Antibody Fv swaps against an ASCH domain-containing protein

The target is an ASCH domain-containing protein: MAAINFQAQFVGPIERGEKSQTIRKTARVRPGQRLQLYTGMRTKACRKIVSPDPVCTMCHYVHLAPEYITFGDASLFPSADEFARQDGFRDYADMHAWFKDRYGSDHFIGYVIRWEPAA

The starting Fv, numbered sequentially along each chain: VH: EVKLVESGGGLVQPGGSLSLSCAASGFTFSKYYMTWVRQPPGKALEWLALIKNEDDGETTEYSASVKGRFTISRDNSQSILYLQMNALRAEDSATYYCTRQQLSFSSFEYWGQGTTLTVSS VL: DIQMTQSPASLSVSVGETVTITCRATKNVYSPWAWYQQKQGRSPQLLVYALGFLADGVPSRFSGSGSGTQFSLRINSLQSEDFGNYYCQHEYMSLWTFGGGTKLEIK

In silico complex, binder last:
Amino acid sequence: MAAINFQAQFVGPIERGEKSQTIRKTARVRPGQRLQLYTGMRTKACRKIVSPDPVCTMCHYVHLAPEYITFGDASLFPSADEFARQDGFRDYADMHAWFKDRYGSDHFIGYVIRWEPAA
Amino acid sequence: EVKLVESGGGLVQPGGSLSLSCAASGFTFSKYYMTWVRQPPGKALEWLALIKNEDDGETTEYSASVKGRFTISRDNSQSILYLQMNALRAEDSATYYCTRQQLSFSSFEYWGQGTTLTVSS
Amino acid sequence: DIQMTQSPASLSVSVGETVTITCRATKNVYSPWAWYQQKQGRSPQLLVYALGFLADGVPSRFSGSGSGTQFSLRINSLQSEDFGNYYCQHEYMSLWTFGGGTKLEIK
Repeated sequence: MAAINFQAQFVGPIERGEKSQTIRKTARVRPGQRLQLYTGMRTKACRKIVSPDPVCTMCHYVHLAPEYITFGDASLFPSADEFARQDGFRDYADMHAWFKDRYGSDHFIGYVIRWEPAA
Repeated sequence: EVKLVESGGGLVQPGGSLSLSCAASGFTFSKYYMTWVRQPPGKALEWLALIKNEDDGETTEYSASVKGRFTISRDNSQSILYLQMNALRAEDSATYYCTRQQLSFSSFEYWGQGTTLTVSS
Repeated sequence: DIQMTQSPASLSVSVGETVTITCRATKNVYSPWAWYQQKQGRSPQLLVYALGFLADGVPSRFSGSGSGTQFSLRINSLQSEDFGNYYCQHEYMSLWTFGGGTKLEIK
């Protein structure tokens, strides 16, 4: 079981099934494990976003560079813009700007975690 | 200027408990993942625990060597990182470092000067 | 569970020489790696990380590279202040592992 906290702006897209991945600096989850998706962790407003807990389908290295995404094997993903839309952004420029503003660098290295709703 | 100052080290008997703290200044503490790393005398570095930032829910990760015995926690209002250590063993004797993880990468950017724990009878 | 082997364990070299220190992991390390320097009696300092980025204030004579299961630190034109201990690190699935260290001494 892995618990993941989301900012309020991502709660709606997750509830509607529009966002089914997140990018984190570190991750300790494997495909097949259930994910507990929360908002407001460590506050009185803490709640699960979706139920039942969805199942992780992917946890993989990702590098967000200024103009491209790489996963060590670039053939694994269709495009940076499509990847960004799966994460809930308009396009990659929007996603990259969000990460740069939040983390203070033109580069981000971490893991993409994807899930599917539990059946 | 980023500063990390560990305290609370000392002499403890086997099976005993001790709490370490790390006072942080010069940065927005709640934004950063924080870790503890130790180094036994004359030996290599060993990562112990990590606590995530406020936005990521302050969830924790532990190395196998300390899981169940050590607890990492943080007080974001006071900018203090803690390590509660229980069931101490002789092999826990080391210098303990508080470290700050980089925002965009997983390596440990800033280190305190360390505090020394000796576990002996 | 990833095991790390850092080599060599020690080196005795002269100022001005070039050295390479290597770490090998038991699994492919697409994941982030780093190199730290620790001088006697001091805390470790980050030198090189991720894709070969230098930490602030680290001279360009330091460089890092890596692919697959192996990553290396190269120090060109060694200076007297470079002697000390060096540790590699990688992170995989929220587990940070350090190499056993390399002691770099003046010959």

All structures and binding changes here are computed, and none has been checked by experiment.

Mutant 1. We begin with L:W96R in CDR-L3, where tryptophan rests against T26. (H: and L: mark the antibody's chains; unprefixed residues are the target's.) The prediction is that binding weakens sharply, and no reliable pose emerges. Arginine probably suits this spot poorly, with positive K25 and R28 flanking T26.

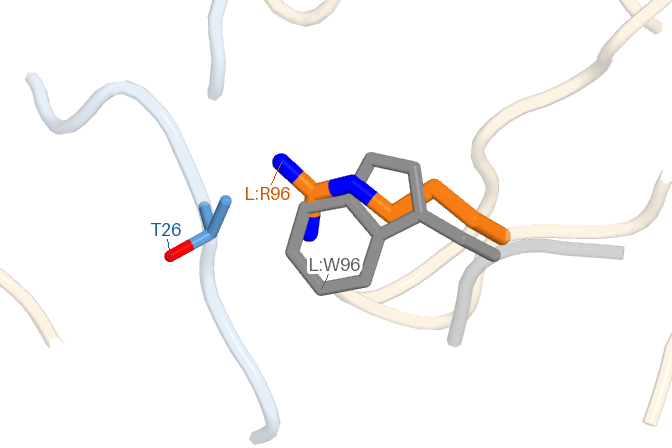
L:W96R beside T26, with the old side chain gray, the new one orange and target residues blue. Here and below, any dashes link polar atoms that lie close in one sampled model; the discussion ignores those that don't recur across predictions.

Mutant 2. H:L103R/H:S104A/L:P32A changes CDR-H3 and CDR-L1. The leucine touches K25 and Y103, the serine Y103, F108 and I109, and the proline I109. Predicted affinity rises, making this the current lead. H:R103 hydrogen-bonds to R102's backbone, H:A104 keeps the F108 contact and backbone bond to I109, and L:A32 loses steady contact. Alanine may fit neatly against F108, but no swap can be credited alone.

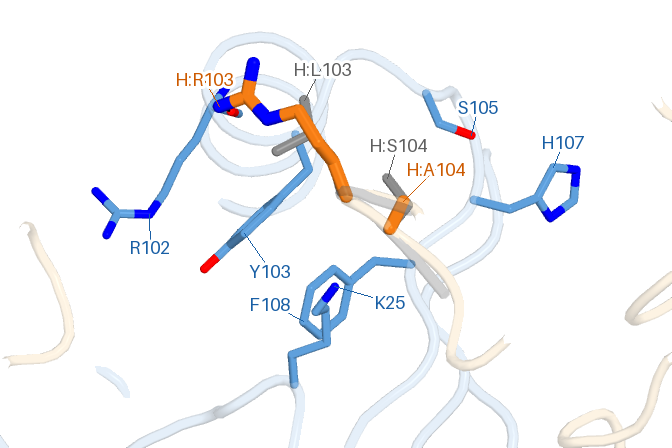
H:S104A and H:L103R near K25, R102, Y103 and F108.

Mutant 3. In H:T59E/L:L51V, the CDR-H2 threonine lies against M41, and the CDR-L2 leucine against H63 and H107. The result is a predicted affinity loss. H:E59 only grazes A3, and L:V51 makes no lasting contact. Valine is probably too short to reach the histidines.

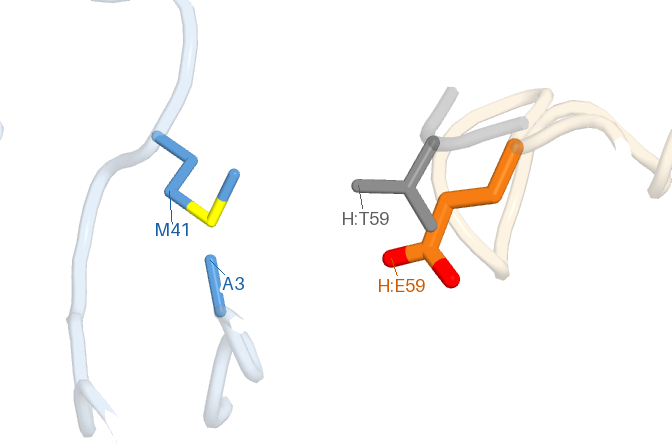
H:T59E with A3 and M41.

Mutant 4. L:S31K replaces a CDR-L1 serine whose backbone bonds to Y61. Here we log improved predicted affinity, and the current lead takes on the lysine. It hydrogen-bonds to H63 and T70 and lies along H63 and I109, while neighboring L:Y30 gains contacts. A long side chain with a polar tip seems to reach what serine cannot.

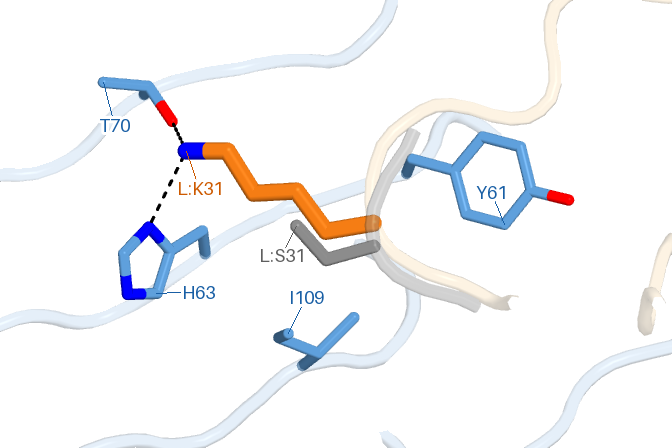
L:S31K among Y61, H63, T70 and I109.

Mutant 5. L:S94L, in CDR-L3, replaces a serine that bonds to A27's backbone and touches R28. I expect this swap to weaken binding. Leucine spreads over T26, A27 and R28, but the serine's bond disappears, as does one from L:H90 to Y61. Added bulk apparently cannot repay those polar contacts.

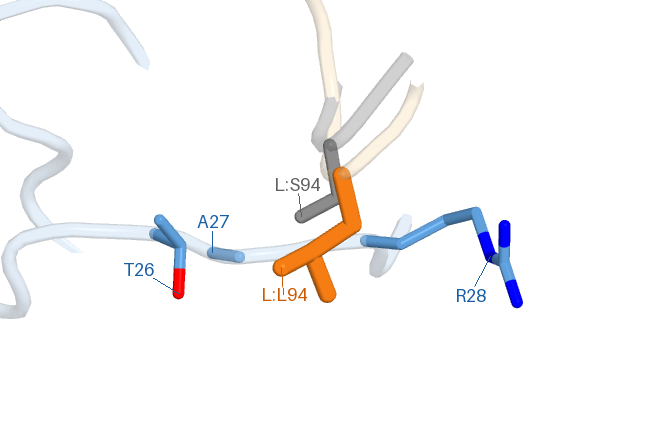
L:S94L against T26, A27 and R28.

Mutant 6. Next is H:A104S/L:Y30T/L:K31F. The alanine meets F108 and I109, the tyrosine covers the strand around Y61 and bonds to H63 and T70, and the lysine also bonds to both. Predicted affinity falls steeply. H:S104 adds hydrogen bonds and L:F31 packs broadly, but L:T30 keeps only Y61 and G72. Losing CDR-L1's bonds to H63 and T70 may outweigh those additions.

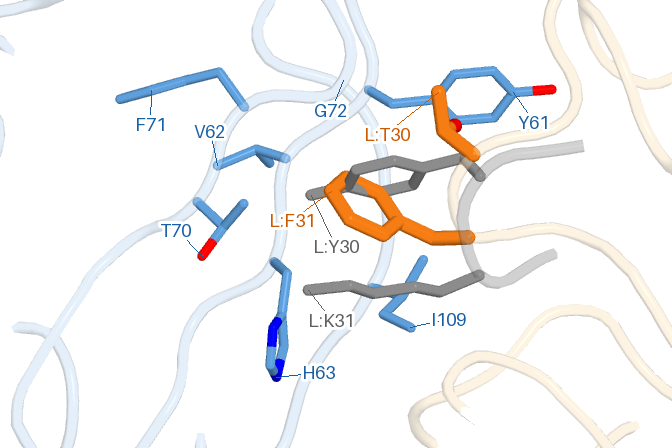
L:Y30T and L:K31F near Y61, H63, T70 and G72.

Mutant 7. H:T59V/H:Q102E alters a threonine that brushes M41 and R42, and a CDR-H3 glutamine whose backbone bonds to K25. This comes out as a predicted loss. H:V59 remains marginal and H:E102 keeps the bond, gaining no salt bridge. L:Y30 loses some contacts, but nothing local explains the drop.

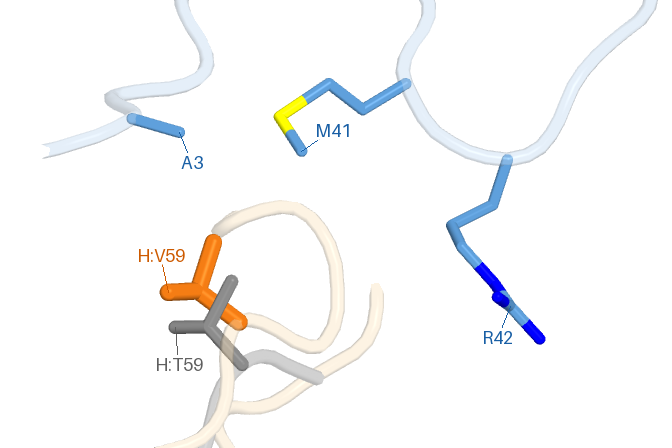
H:T59V near A3, M41 and R42.

Mutant 8. H:A104L/L:K31I replaces the alanine against F108 and I109, and the lysine bonded to H63 and T70. We record much worse predicted affinity, without a dependable pose. Leucine may crowd the alanine's site, and isoleucine has no polar tip; either could contribute.

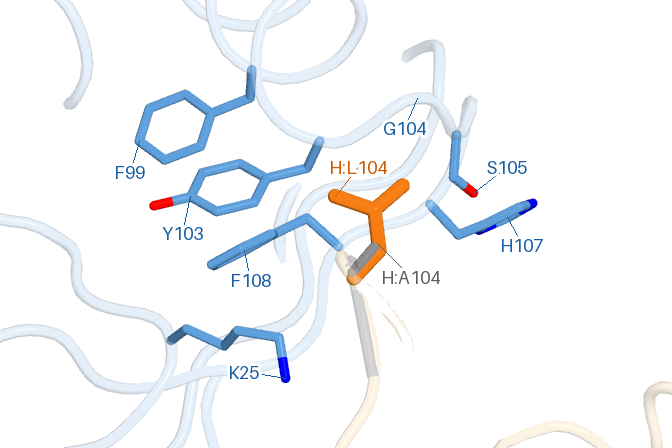
H:A104L overlaid on the earlier design's pose, near Y103 and F108.

Mutant 9. H:Q102D/H:A104D changes two CDR-H3 residues whose backbones bond to K25 and I109, respectively. My expectation is far weaker binding, and the model cannot settle on a pose. Burying a charge against the F108 ring is a plausible cost, though the two aspartates cannot be separated.

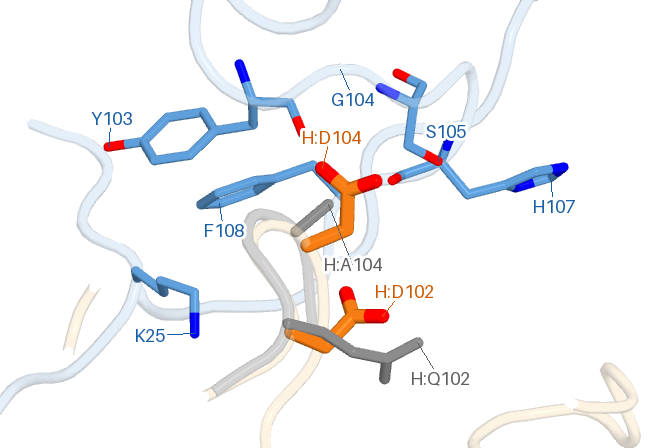
H:A104D and H:Q102D overlaid on the earlier design's pose, near K25 and F108.

Mutant 10. H:Y33G/L:Y30K/L:H90D replaces a CDR-H1 tyrosine on K25 and T26, the CDR-L1 tyrosine around Y61, and a CDR-L3 histidine bonded to Y61. Computed affinity drops far below the current lead's. H:G33 and L:D90 lose steady contact, and H:A104 leaves F108 and I109. L:K30 forms a salt bridge with D73, apparently too little to replace three rings.

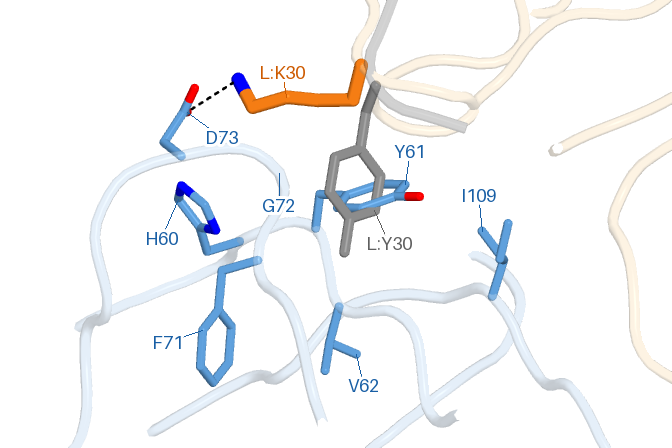
L:Y30K near Y61, G72 and D73.

Mutant 11. L:Y30T/L:Y92D swaps two tyrosines, in CDR-L1 and CDR-L3, that both touch Y61. We get a predicted affinity loss. L:T30 retains only Y61, L:D92 just skims Y111, and several neighbors let go of Y61. This strand likely prefers broad aromatic cover.

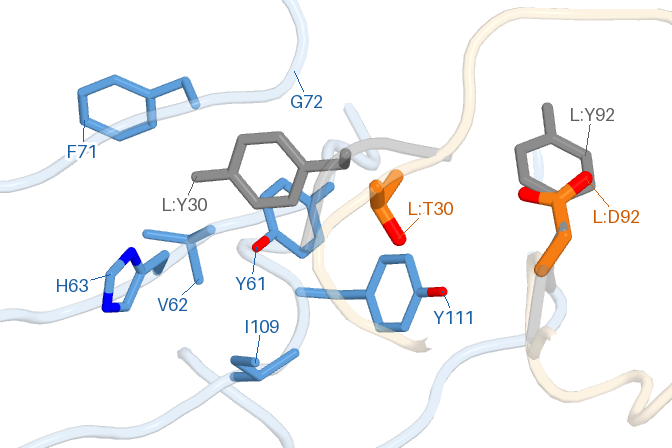
L:Y30T and L:Y92D near Y61, H63 and Y111.

Mutant 12. In H:Q101I/L:S94R, the CDR-H3 glutamine hydrogen-bonds to K25, and the serine meets A27 and R28. Predicted affinity is logged as much worse, with no trustworthy pose. Isoleucine cannot accept lysine's hydrogen bond, and arginine may repel R28.

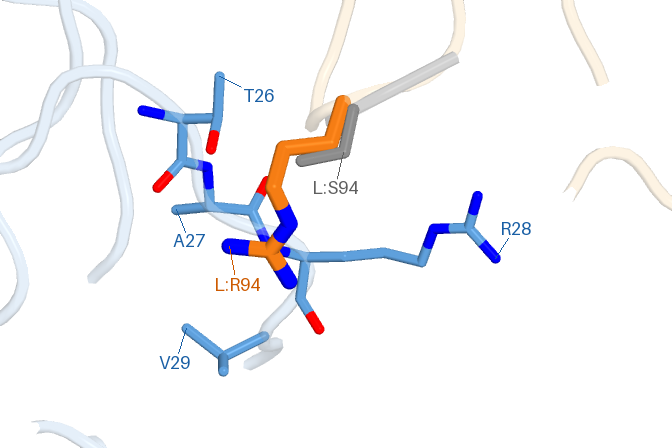
L:S94R overlaid on the earlier design's pose, near T26, A27 and R28.

Mutant 13. H:K52E/H:Q101E changes a CDR-H2 lysine bonded to T26 and that same glutamine bonded to K25. I expect stronger binding, so this becomes the current lead. H:E52 keeps the T26 bond and forms a salt bridge with R28, which framework H:E61 gives up, while H:E101 pairs with K25. Matching this loop's positive charge probably helps, though neither swap is tested alone.

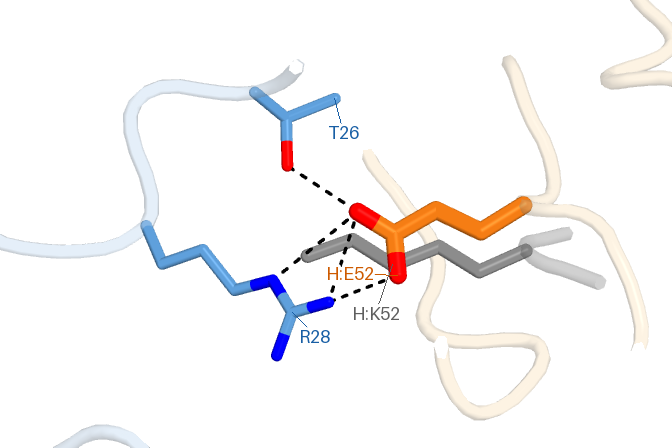
H:K52E with T26 and R28.

Mutant 14. H:R103L/L:K31P/L:S94A replaces the arginine at R102 and Y103, the lysine now at Y61 and H63, and the serine bonded to A27. Modelled affinity falls. H:L103 keeps Y103 and gains a backbone bond to K25, L:P31 touches only I109, and L:A94 makes glancing contact. Proline lacks a backbone NH and alanine a hydroxyl, which may explain the lost bonds to Y61 and A27.

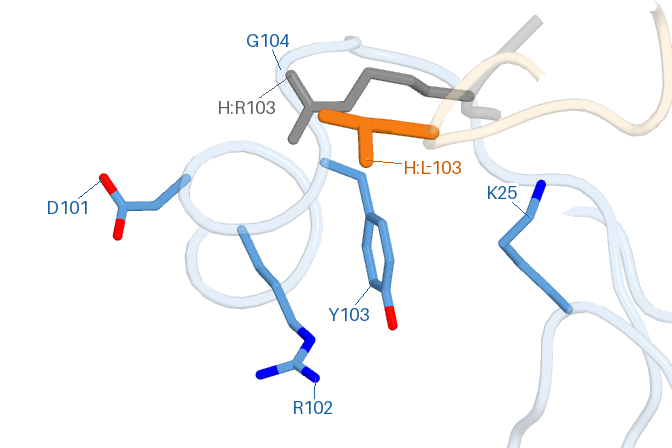
H:R103L near K25, R102 and Y103.

Mutant 15. In H:F105L/L:M93Q/L:S94A, the CDR-H3 phenylalanine meets K25, H107 and I109, the CDR-L3 methionine A27, C59 and Y111, and the serine A27. The outcome is a predicted loss. H:L105 drops the backbone bond to K25, L:Q93 keeps only Y111, and L:A94 trades its bond for contact with T26. These small losses may add up.

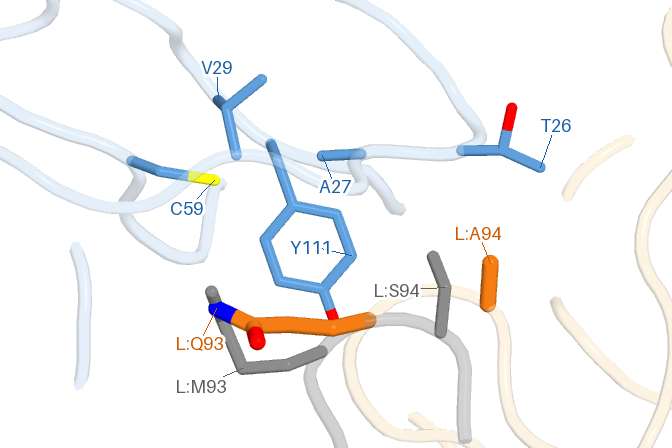
L:M93Q and L:S94A near T26, A27, C59 and Y111.

Mutant 16. H:R103A trims the arginine that bonds to R102's backbone and leans on Y103. We log predicted affinity as roughly maintained, and the current lead stays. Alanine loses the bond but still touches Y103, suggesting that arginine's charged tip now contributes little.

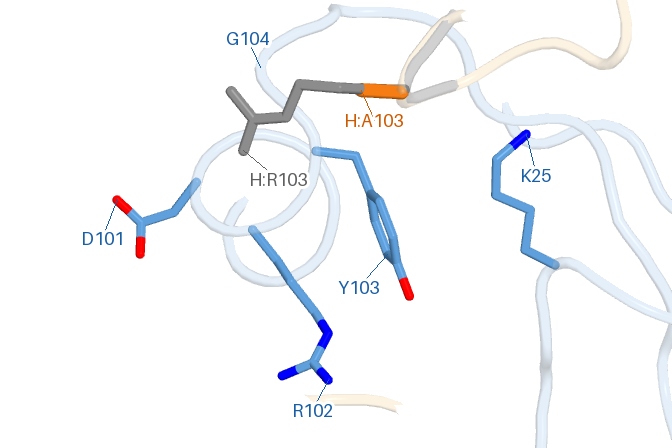
H:R103A beside R102 and Y103.

Mutant 17. H:A104L/H:F105L changes the alanine at F108 and I109, and the phenylalanine at K25, H107 and I109. The prediction is that binding weakens. H:L104 touches K25, Y103 and F108, and H:L105 keeps H107 and I109, but their backbone bonds to I109 and K25 vanish. The extra bulk at H:104 may push the loop out of alignment.

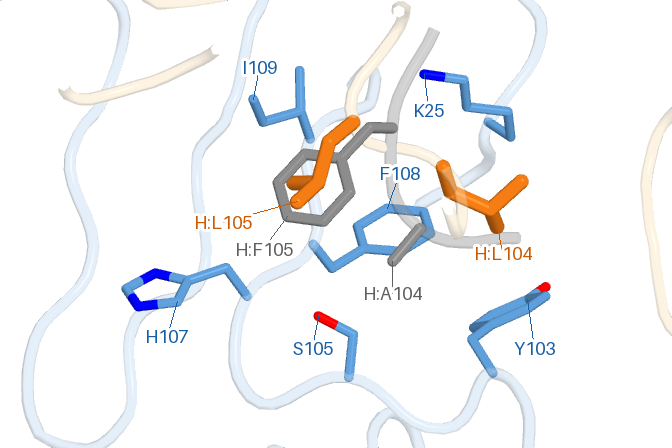
H:A104L and H:F105L among K25, Y103, H107, F108 and I109.

The best design overall is mutant 13, carrying H:K52E/H:Q101E/H:L103R/H:S104A/L:S31K/L:P32A. It has a confidently modelled interface and is predicted to bind far better than the start.

Its sequence: VH: EVKLVESGGGLVQPGGSLSLSCAASGFTFSKYYMTWVRQPPGKALEWLALIENEDDGETTEYSASVKGRFTISRDNSQSILYLQMNALRAEDSATYYCTREQRAFSSFEYWGQGTTLTVSS VL: DIQMTQSPASLSVSVGETVTITCRATKNVYKAWAWYQQKQGRSPQLLVYALGFLADGVPSRFSGSGSGTQFSLRINSLQSEDFGNYYCQHEYMSLWTFGGGTKLEIK

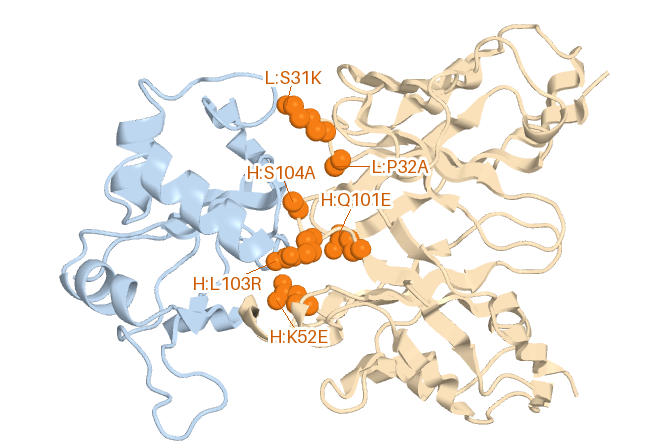
The final complex, target pale blue and binder pale orange, with side chains that differ from the start as orange spheres.

So what does this target want? The predictions favor acids facing its basic residues: H:E101 at K25 and H:E52 at R28, alongside H:D56 at R102 and H:E58 at R42. They favor a small H:A104, whose backbone pairs with I109, next to aromatic H:F105, while H:103 accepts arginine or alanine. Around Y61 and H63, they favor aromatic L:Y30, long, polar-tipped L:K31 and hydrophobic L:L51. H:Y33, L:M93, the L:S94 hydroxyl and L:W96 also look worth keeping.

The predictions argue against arginine in CDR-L3 near K25 and R28, bulk or charge at H:104, and stripping away aromatic rings. Acids seem useful only where they reach a partner. Most of these lessons come from combined swaps, so they are firmest for the positions changed alone: L:31, L:94, L:96 and H:103.